Researcher: The target is a DUF6966 domain-containing protein from Microbacterium: MASQLVDDAIAQVSALAEVLESVGAARYAEFFARLEGDLRHASDAGDIRDAVHRGLAMYGGMNTFNDFVLMDGNTPDIANNRRIDALRTAVYDSLLRLA

The starting design is a 94-residue minibinder: SKNKTRKELVKIIKGLLKEIKKLRKKYPENADNFEVAELIARNFIVYGESSKRLTEEEALQMLSALKKLLGISLGEELKKKVMKILDEYEEKIR

Folding the sequences together gives this model.
């Protein structure tokens, strides 16, 4: 059960990191790629908890991921914003289950 | 004045989301812009409901993001109307 929850979170974080990289959102892509690595290489429950807390912190405070919008010039890139929003939500839910 | 609670802020943001949905219906040529604005507002609602945290500063950050998005993506006439609405909600948050 816990291993499956971690595996699910890794899959969602990996998918989000890939989409962010593909659209050139380098700062967020780097953050979630590191988060994926931290989850994959965690050696105990404390490591998982620390990674999960770091990931959840991105969803609050100033400069939150919740207000990230991908633009194409002066127009929002609606297709990629929809993809990112779906994955943002999936990652958030996965991290909450582990918290 | 005293700081708003998380629940009060969520209620205010839900009101703003309703205004954005009205704008999306009224201005179909800008529907994509308002759809992205709805996504932002919804993300802060979910955060406020699930995390047991949401502060006035975070709600003001949401408004700043909406102003940036809609300020560069809307024509001047519609932008002025929308900024008036966002300013009204800023007053509700403060």
């Amino acid at each position: 059960m816990a291993s499956q929850l971690v595996d699910d979170a890794i899959a969602q974080v990996s998918a989000l990191a890939e989409v962010l990289e593909s659209v050139g959102a380098a700062r967020y892509a780097e953050f979630f790629a590191r988060l994926e690595g931290d989850l994959r290489h965690a050696s105990d429950a404390g490591d998982i908890r620390d990674a999960v807390h770091r990931g959840l912190a991105m969803y609050g405070g100033m400069n939150t991921f919740n207000d990230f919008v991908l633009m194409d010039g002066n127009t929002p890139d609606i297709a990629n914003n929809r993809r990112i929003d779906a994955l943002r939500t999936a990652v958030y839910d996965s991290l909450l289950r582990l918290a | 004045s005293k700081n708003k609670t998380r629940k009060e802020l969520v209620k205010i943001i839900k009101g703003l989301l309703k205004e954005i949905k009205k704008l999306r219906k009224k201005y179909p040529e800008n529907a994509d812009n308002f759809e992205v604005a709805e996504l932002i507002a919804r993300n802060f609602i979910v955060y406020g409901e699930s995390s047991k945290r949401l502060t006035e500063e975070e709600a003001l950050q949401m408004l700043s993001a909406l102003k940036k998005l809609l300020g560069i993506s809307l024509g001047e006439e519609l932008k002025k109307k929308v900024m008036k609405i966002l300013d009204e909600y800023e007053e509700k948050i403060r």

Where do they meet?

Modeller: The binder's second helix runs from target Pro76, Ile78 and Arg82, past Val69 and Asp85, to Tyr59 and Tyr92. Its third helix lies against target loop residues including Gly61, Met62, Asp67 and Met71. All structures and binding outcomes here are computed predictions, not measurements.

Researcher: What does the first round, Val46Tyr + Tyr47Met in the second helix, do?

Modeller: The modelled interface is about as good as before, so the starting design remains the baseline. Binder Tyr46 keeps valine's contact with target Tyr92 and adds a hydrogen bond to Asp93. Binder Met47, however, only grazes target Tyr59 and Gly60, where the tyrosine ring rested. A gain and a loss may cancel.

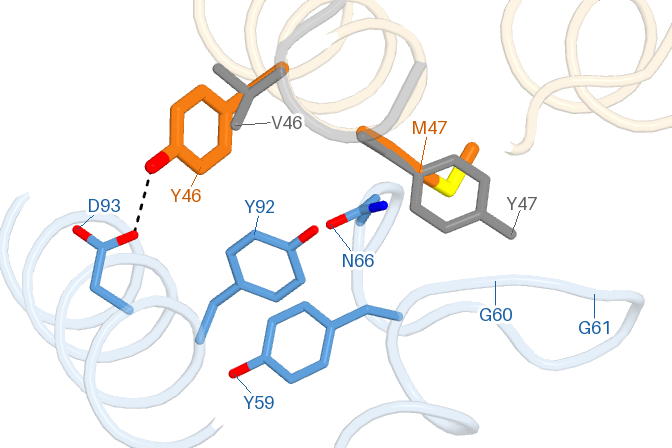
Val46Tyr + Tyr47Met near target Tyr59, Gly60, Tyr92 and Asp93, with old side chains gray, new ones orange and target residues blue. Only one of the repeated predictions is pictured each time, with dashes for its possible hydrogen bonds; the text counts only contacts that most of the models share.

Researcher: And Asn33Trp + Ser73Asn, in the second and third helices?

Modeller: The calculation has no real preference, and the baseline stays. Binder Trp33 extends the contact with target Pro76 to Met71, Asn74 and Thr75, while position 73 still only brushes target Asn74. Possibly offsetting this, binder Leu69 leaves target Met71 and Pro76, and binder Ser50 loses its hydrogen bond to target Tyr92.

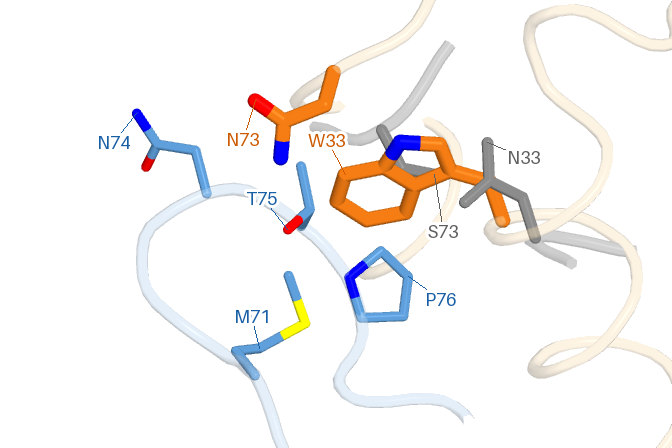
Asn33Trp + Ser73Asn beside target Met71, Asn74, Thr75 and Pro76.

Researcher: What about Phe44Tyr + Ser50Arg, both in the second helix?

Modeller: The modelled interface improves greatly, making this the baseline. Binder Tyr44 stays against target Asn66 and Asp67, and its hydroxyl allows a hydrogen bond to Asp67. Binder Arg50 trades serine's hydrogen bond to target Tyr92 for a salt bridge with Asp93 and packing against Leu96. Each gives a target carboxylate a partner, but their contributions cannot be separated.

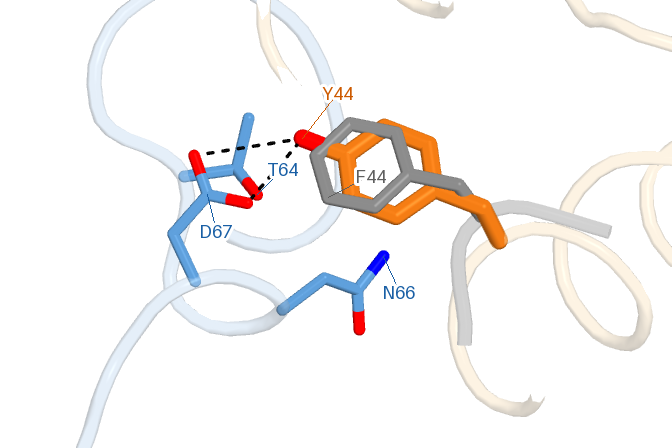
Phe44Tyr with target Thr64, Asn66 and Asp67.

Researcher: How does Tyr47Phe + Ser51Glu fare, on the same helix?

Modeller: It is expected to be a much weaker binder. Binder Phe47 still rests on target Tyr59 and Gly60, and binder Glu51 hydrogen-bonds to target Tyr92, which serine hardly reached. Binder Val46 loses its own contact with that ring, but the contacts do not clearly explain so large a drop.

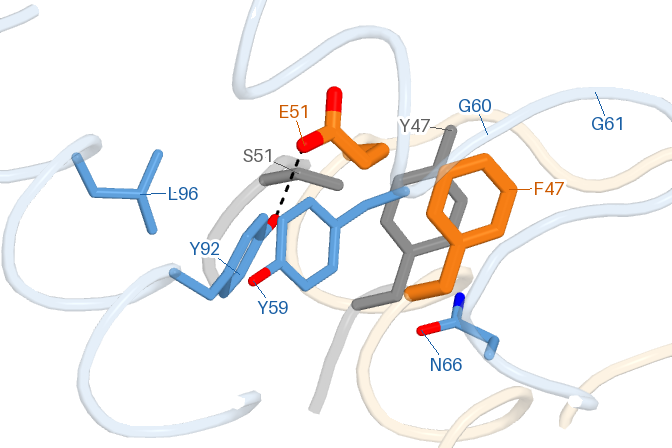
Tyr47Phe + Ser51Glu near target Tyr59, Gly60 and Tyr92.

Researcher: What happens with Val36Leu alone?

Modeller: It is predicted to destabilize the complex. Binder Val36, in the second helix, sits against target Val69, Pro76 and Asn81. Leucine keeps those neighbours and also reaches target Ile78. Perhaps the smaller valine already fills the available space, so extra contact does not mean a better fit.

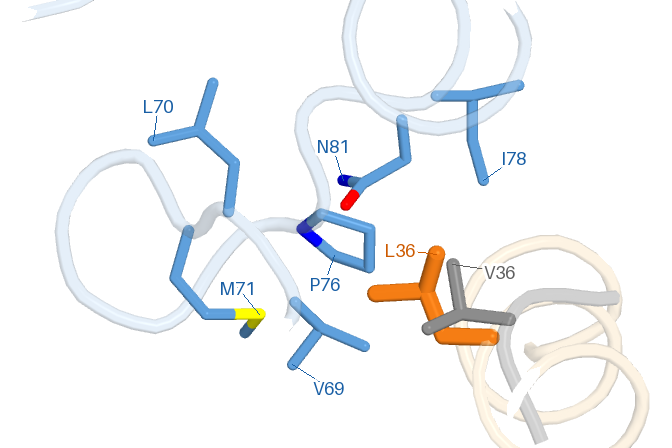
Val36Leu among target Val69, Pro76, Ile78 and Asn81.

Researcher: And Asp32Ile + Met62Arg?

Modeller: The calculation strongly disfavors the pair. In the baseline, binder Asp32 in the second helix leans on target Ile78, and the binder's own Met62, in the third, just reaches target Asp67. The variant cannot be placed reliably on the target, so there are no new contacts to interpret and neither substitution can be singled out.

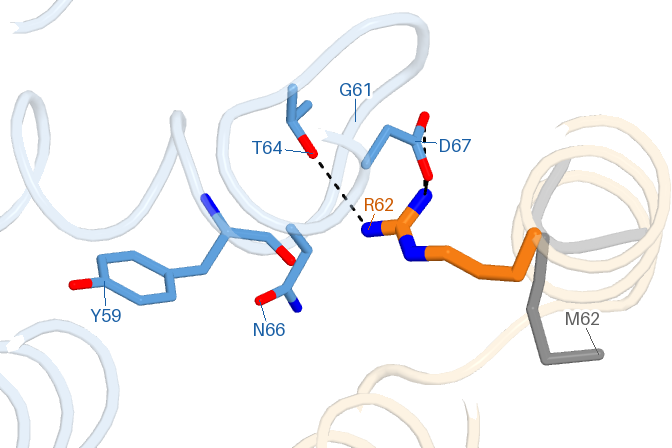
Binder Met62Arg near target Thr64, Asn66 and Asp67.

Researcher: What comes of Ile40Lys + Ile72Gln?

Modeller: A far weaker binder is expected, with no dependable bound arrangement. Binder Ile40 in the second helix covers target Val69, whereas binder Ile72 in the third only skims target Met71 and Asn74. Putting a charge against valine is a plausible cost, though the other substitution may contribute.

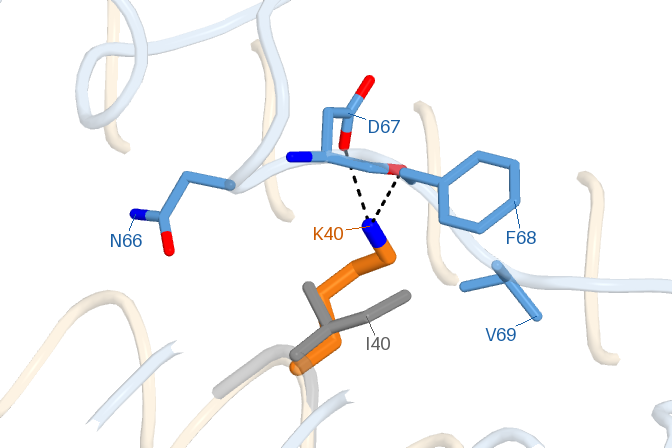
Ile40Lys beside target Asp67, Phe68 and Val69.

Researcher: How about Arg24Met + Tyr47Phe, which involves the first helix?

Modeller: The modelled interface deteriorates sharply. Binder Met24 removes a positive charge near target Arg82 and makes no lasting contact, while binder Phe47 retains the packing on target Tyr59 and Gly60. Both pairs containing Tyr47Phe fare badly, which casts suspicion on it. Yet Met47 also lacks the hydroxyl and is tolerated alongside Tyr46, so the cause remains unclear.

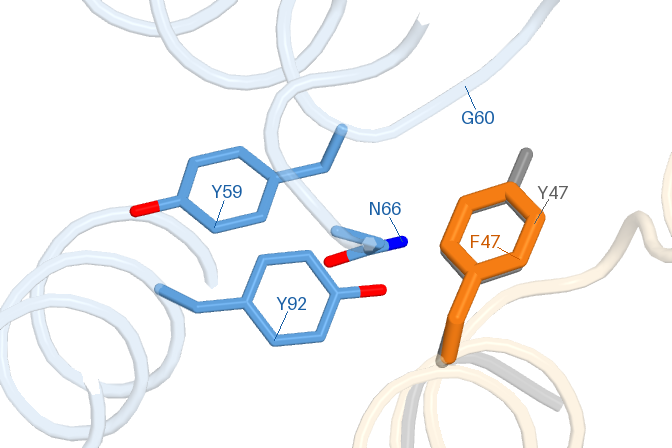
Tyr47Phe with target Tyr59, Gly60, Asn66 and Tyr92.

Researcher: What does Ser73Gln do in the third helix?

Modeller: It is disfavored by the calculation. Serine scarcely meets target Met71 and Asn74, whereas glutamine lies against Met71 and Pro76, and binder Arg42 gains a salt bridge with target Asp85. These added contacts do not account for the decline.

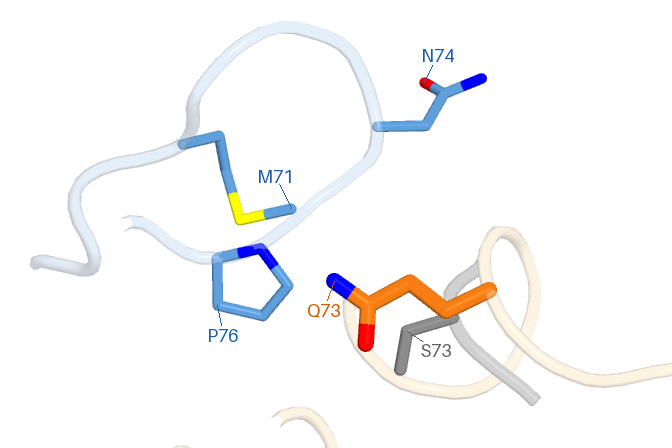
Ser73Gln beside target Met71, Asn74 and Pro76.

Researcher: And Glu35Arg + Leu39Gly, in the second helix?

Modeller: Together they are predicted to destabilize the complex severely. Binder Arg35 gives up glutamate's salt bridge with target Arg82 and its packing on Ile78. Binder Gly39 loses nearly all of leucine's contact with target Asn81 and Asp85, and binder Asn43 no longer hydrogen-bonds to that aspartate. Charge repulsion, lost packing and glycine's tendency to loosen helices could all contribute.

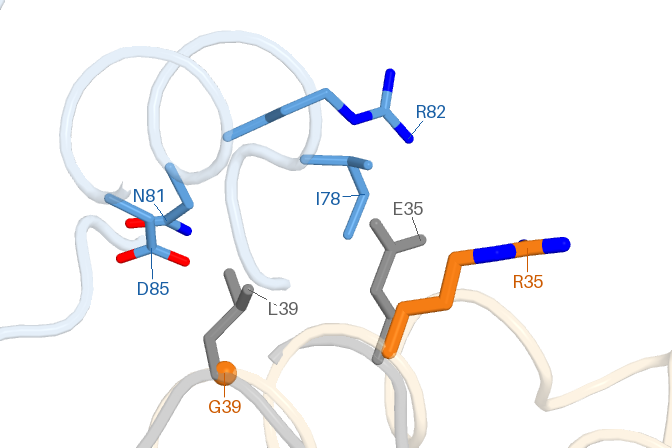
Glu35Arg + Leu39Gly facing target Ile78, Asn81, Arg82 and Asp85.

Researcher: What about Val46Arg, further along that helix?

Modeller: This is expected to be a much stronger binder, and it joins Phe44Tyr + Ser50Arg in the baseline. Where valine met only target Tyr92, arginine packs against both Tyr92 and Thr89 and hydrogen-bonds to the threonine. A backbone hydrogen bond also appears between binder Ser51 and target Tyr92. The gain belongs to this one substitution, probably because arginine combines a long stem for packing with a polar tip.

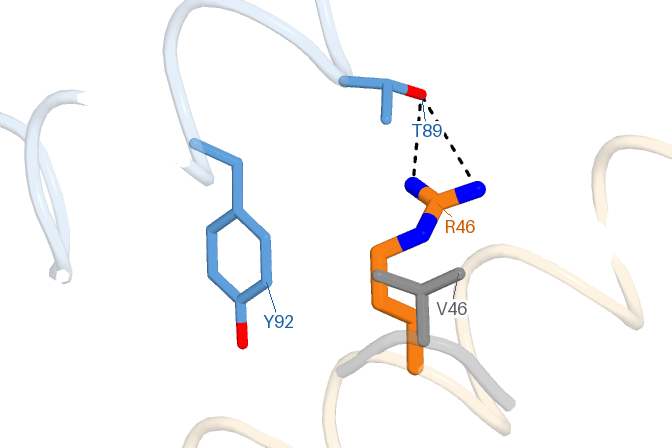
Val46Arg with target Thr89 and Tyr92.

Researcher: How does Val36Lys compare with that baseline?

Modeller: It is heavily disfavored, and the prediction settles on no trustworthy placement. Binder Val36 fits among target Val69, Pro76 and Asn81, a largely nonpolar spot that probably suits a long, charged side chain poorly. Taken with Val36Leu, this suggests a preference for something compact and hydrophobic.

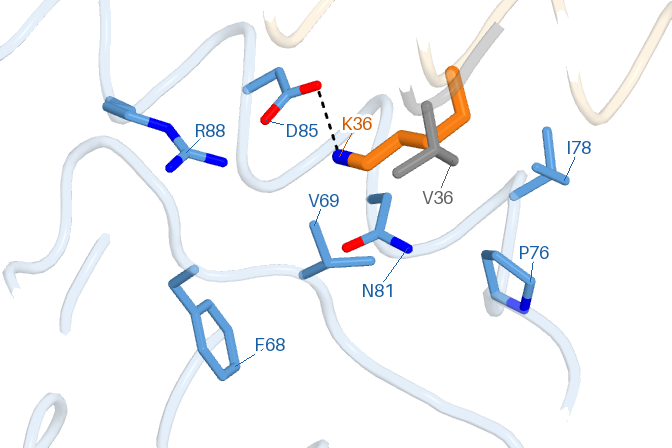
Val36Lys among target Val69, Pro76, Ile78 and Asn81.

Researcher: And the neighbouring substitutions Arg50Glu + Ser51Phe?

Modeller: The modelled interface deteriorates greatly. Binder Glu50 loses arginine's salt bridge with target Asp93, which may now repel it, along with the packing on Tyr92 and Leu96. Binder Phe51 covers those two residues but forfeits serine's hydrogen bonds to target Tyr92. Binder Arg46 also loses its hydrogen bond to target Thr89. Hydrophobic cover apparently cannot replace this polar network.

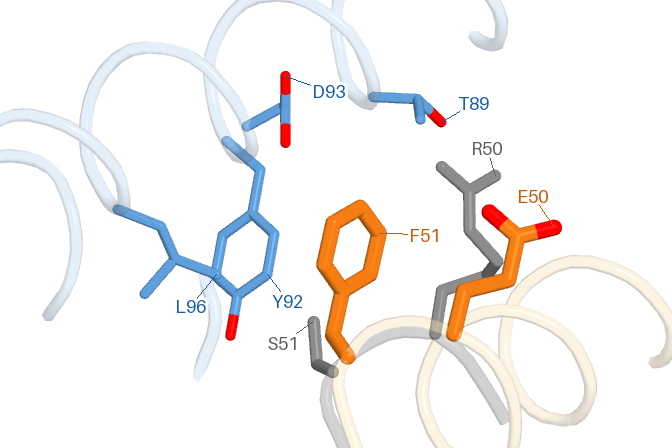
Arg50Glu + Ser51Phe near target Thr89, Tyr92, Asp93 and Leu96, with the old binder laid onto the new pose.

Researcher: What follows from Glu35Leu + Glu58Val?

Modeller: The calculation disfavors it by a wide margin. Binder Leu35 leaves target Ile78 and cannot form the salt bridge with Arg82. In the third helix, binder Val58 touches target Gly61 and Met62 but lacks glutamate's hydrogen bond to the Gly61 backbone. The hydrogen bond from binder Asn43 to target Asp85 disappears too. Both rounds replacing Glu35 suggest its charge matters, though neither isolates it.

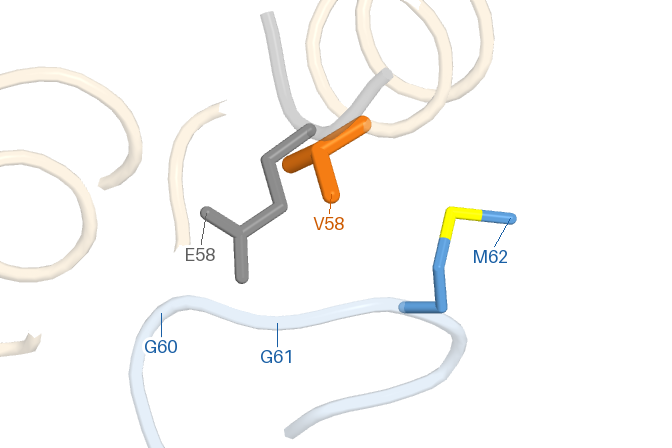
Glu58Val beside target Gly60, Gly61 and Met62.

Researcher: What about Tyr44Phe + Arg46Pro?

Modeller: A large destabilization of the complex is predicted. Binder Phe44 keeps its packing on target Thr64, Asn66 and Asp67 but loses the hydrogen bond to Asp67. Binder Pro46 still meets target Tyr92, now with a backbone hydrogen bond, but no longer reaches Thr89. Proline may also distort the helix, adding to the cost of the lost polar contacts.

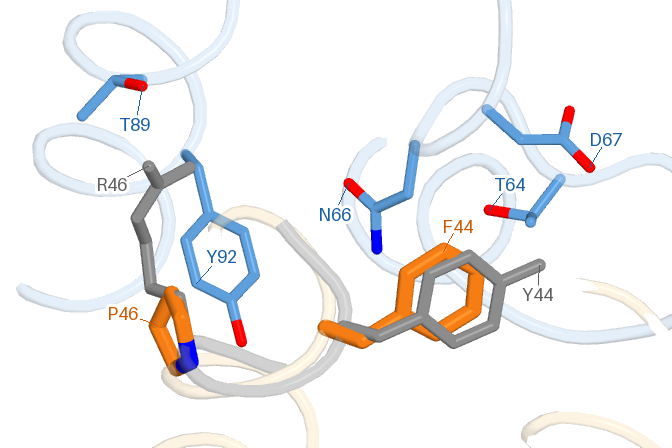
Tyr44Phe + Arg46Pro with target Thr64, Asn66, Asp67, Thr89 and Tyr92.

Researcher: How does Leu39Met + Ile72Val fare?

Modeller: The pair is predicted to stabilize the complex and becomes the baseline. Binder Met39 keeps leucine's contacts with target Asn81 and Asp85 and adds Arg82, perhaps because its flexible chain follows the target helix more closely. Binder Val72, like isoleucine, stays at the fringe near target Asn74. The contacts point toward methionine, but credit cannot be assigned from a pair.

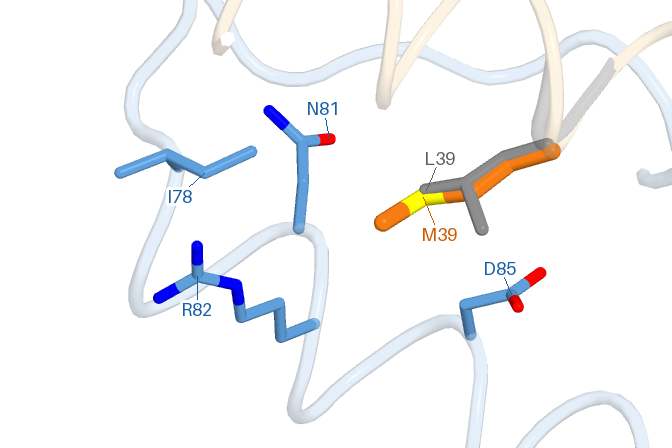
Leu39Met facing target Ile78, Asn81, Arg82 and Asp85.

Researcher: And Ile40Val + Glu57Arg?

Modeller: Predicted binding is essentially unchanged, so the baseline stands. The shorter binder Val40 keeps contact with target Asp67 but loses Val69. In the third helix, binder Arg57 settles against target Met62, which glutamate only grazed. The effects may be small, or may offset each other.

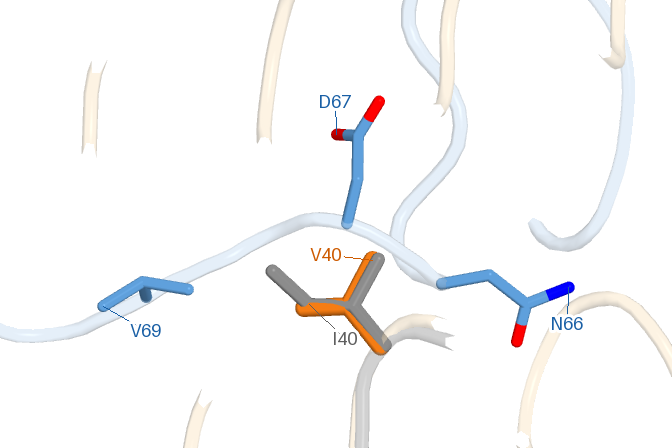
Ile40Val beside target Asn66, Asp67 and Val69.

Researcher: Which design is best overall?

Modeller: The one carrying Leu39Met + Phe44Tyr + Val46Arg + Ser50Arg + Ile72Val. It has a confidently modelled interface and is expected to be a far stronger binder than the start. Its sequence is: SKNKTRKELVKIIKGLLKEIKKLRKKYPENADNFEVAEMIARNYIRYGERSKRLTEEEALQMLSALKKLLGVSLGEELKKKVMKILDEYEEKIR

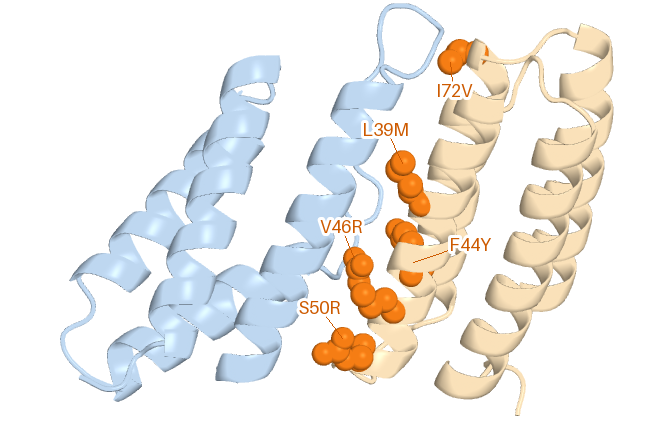
The whole final complex, with the target pale blue, the binder pale orange and side chains that differ from the start as orange spheres.

Researcher: What does this target want from a binder?

Modeller: The predictions favor a second helix whose side chains both pack and supply polar partners. The clearest case is binder Arg46 against target Thr89 and Tyr92. Binder Tyr44 and Arg50, favored as a pair, engage target Asp67 and Asp93 respectively. The best design also keeps binder Glu35 opposite target Arg82, and hydrogen bonds from binder Asn43 to target Asn66 and Asp85, binder Ser51 to target Tyr92, and binder Glu58 to target Gly61.

For packing, the calculation favors a compact valine at binder position 36, a substantial nonpolar side chain such as methionine at 39, and isoleucine or possibly valine at 40. Tyrosine is the safest choice at 47.

It disfavors leucine or lysine at binder position 36 and glutamine at 73. Paired substitutions also argue, less directly, against reversing the charges at 35 and 50, and against glycine at 39, lysine at 40, proline at 46 and phenylalanine at 47. Extra contact alone is a poor guide, since the favored designs add packing while keeping the target's charged and polar groups partnered.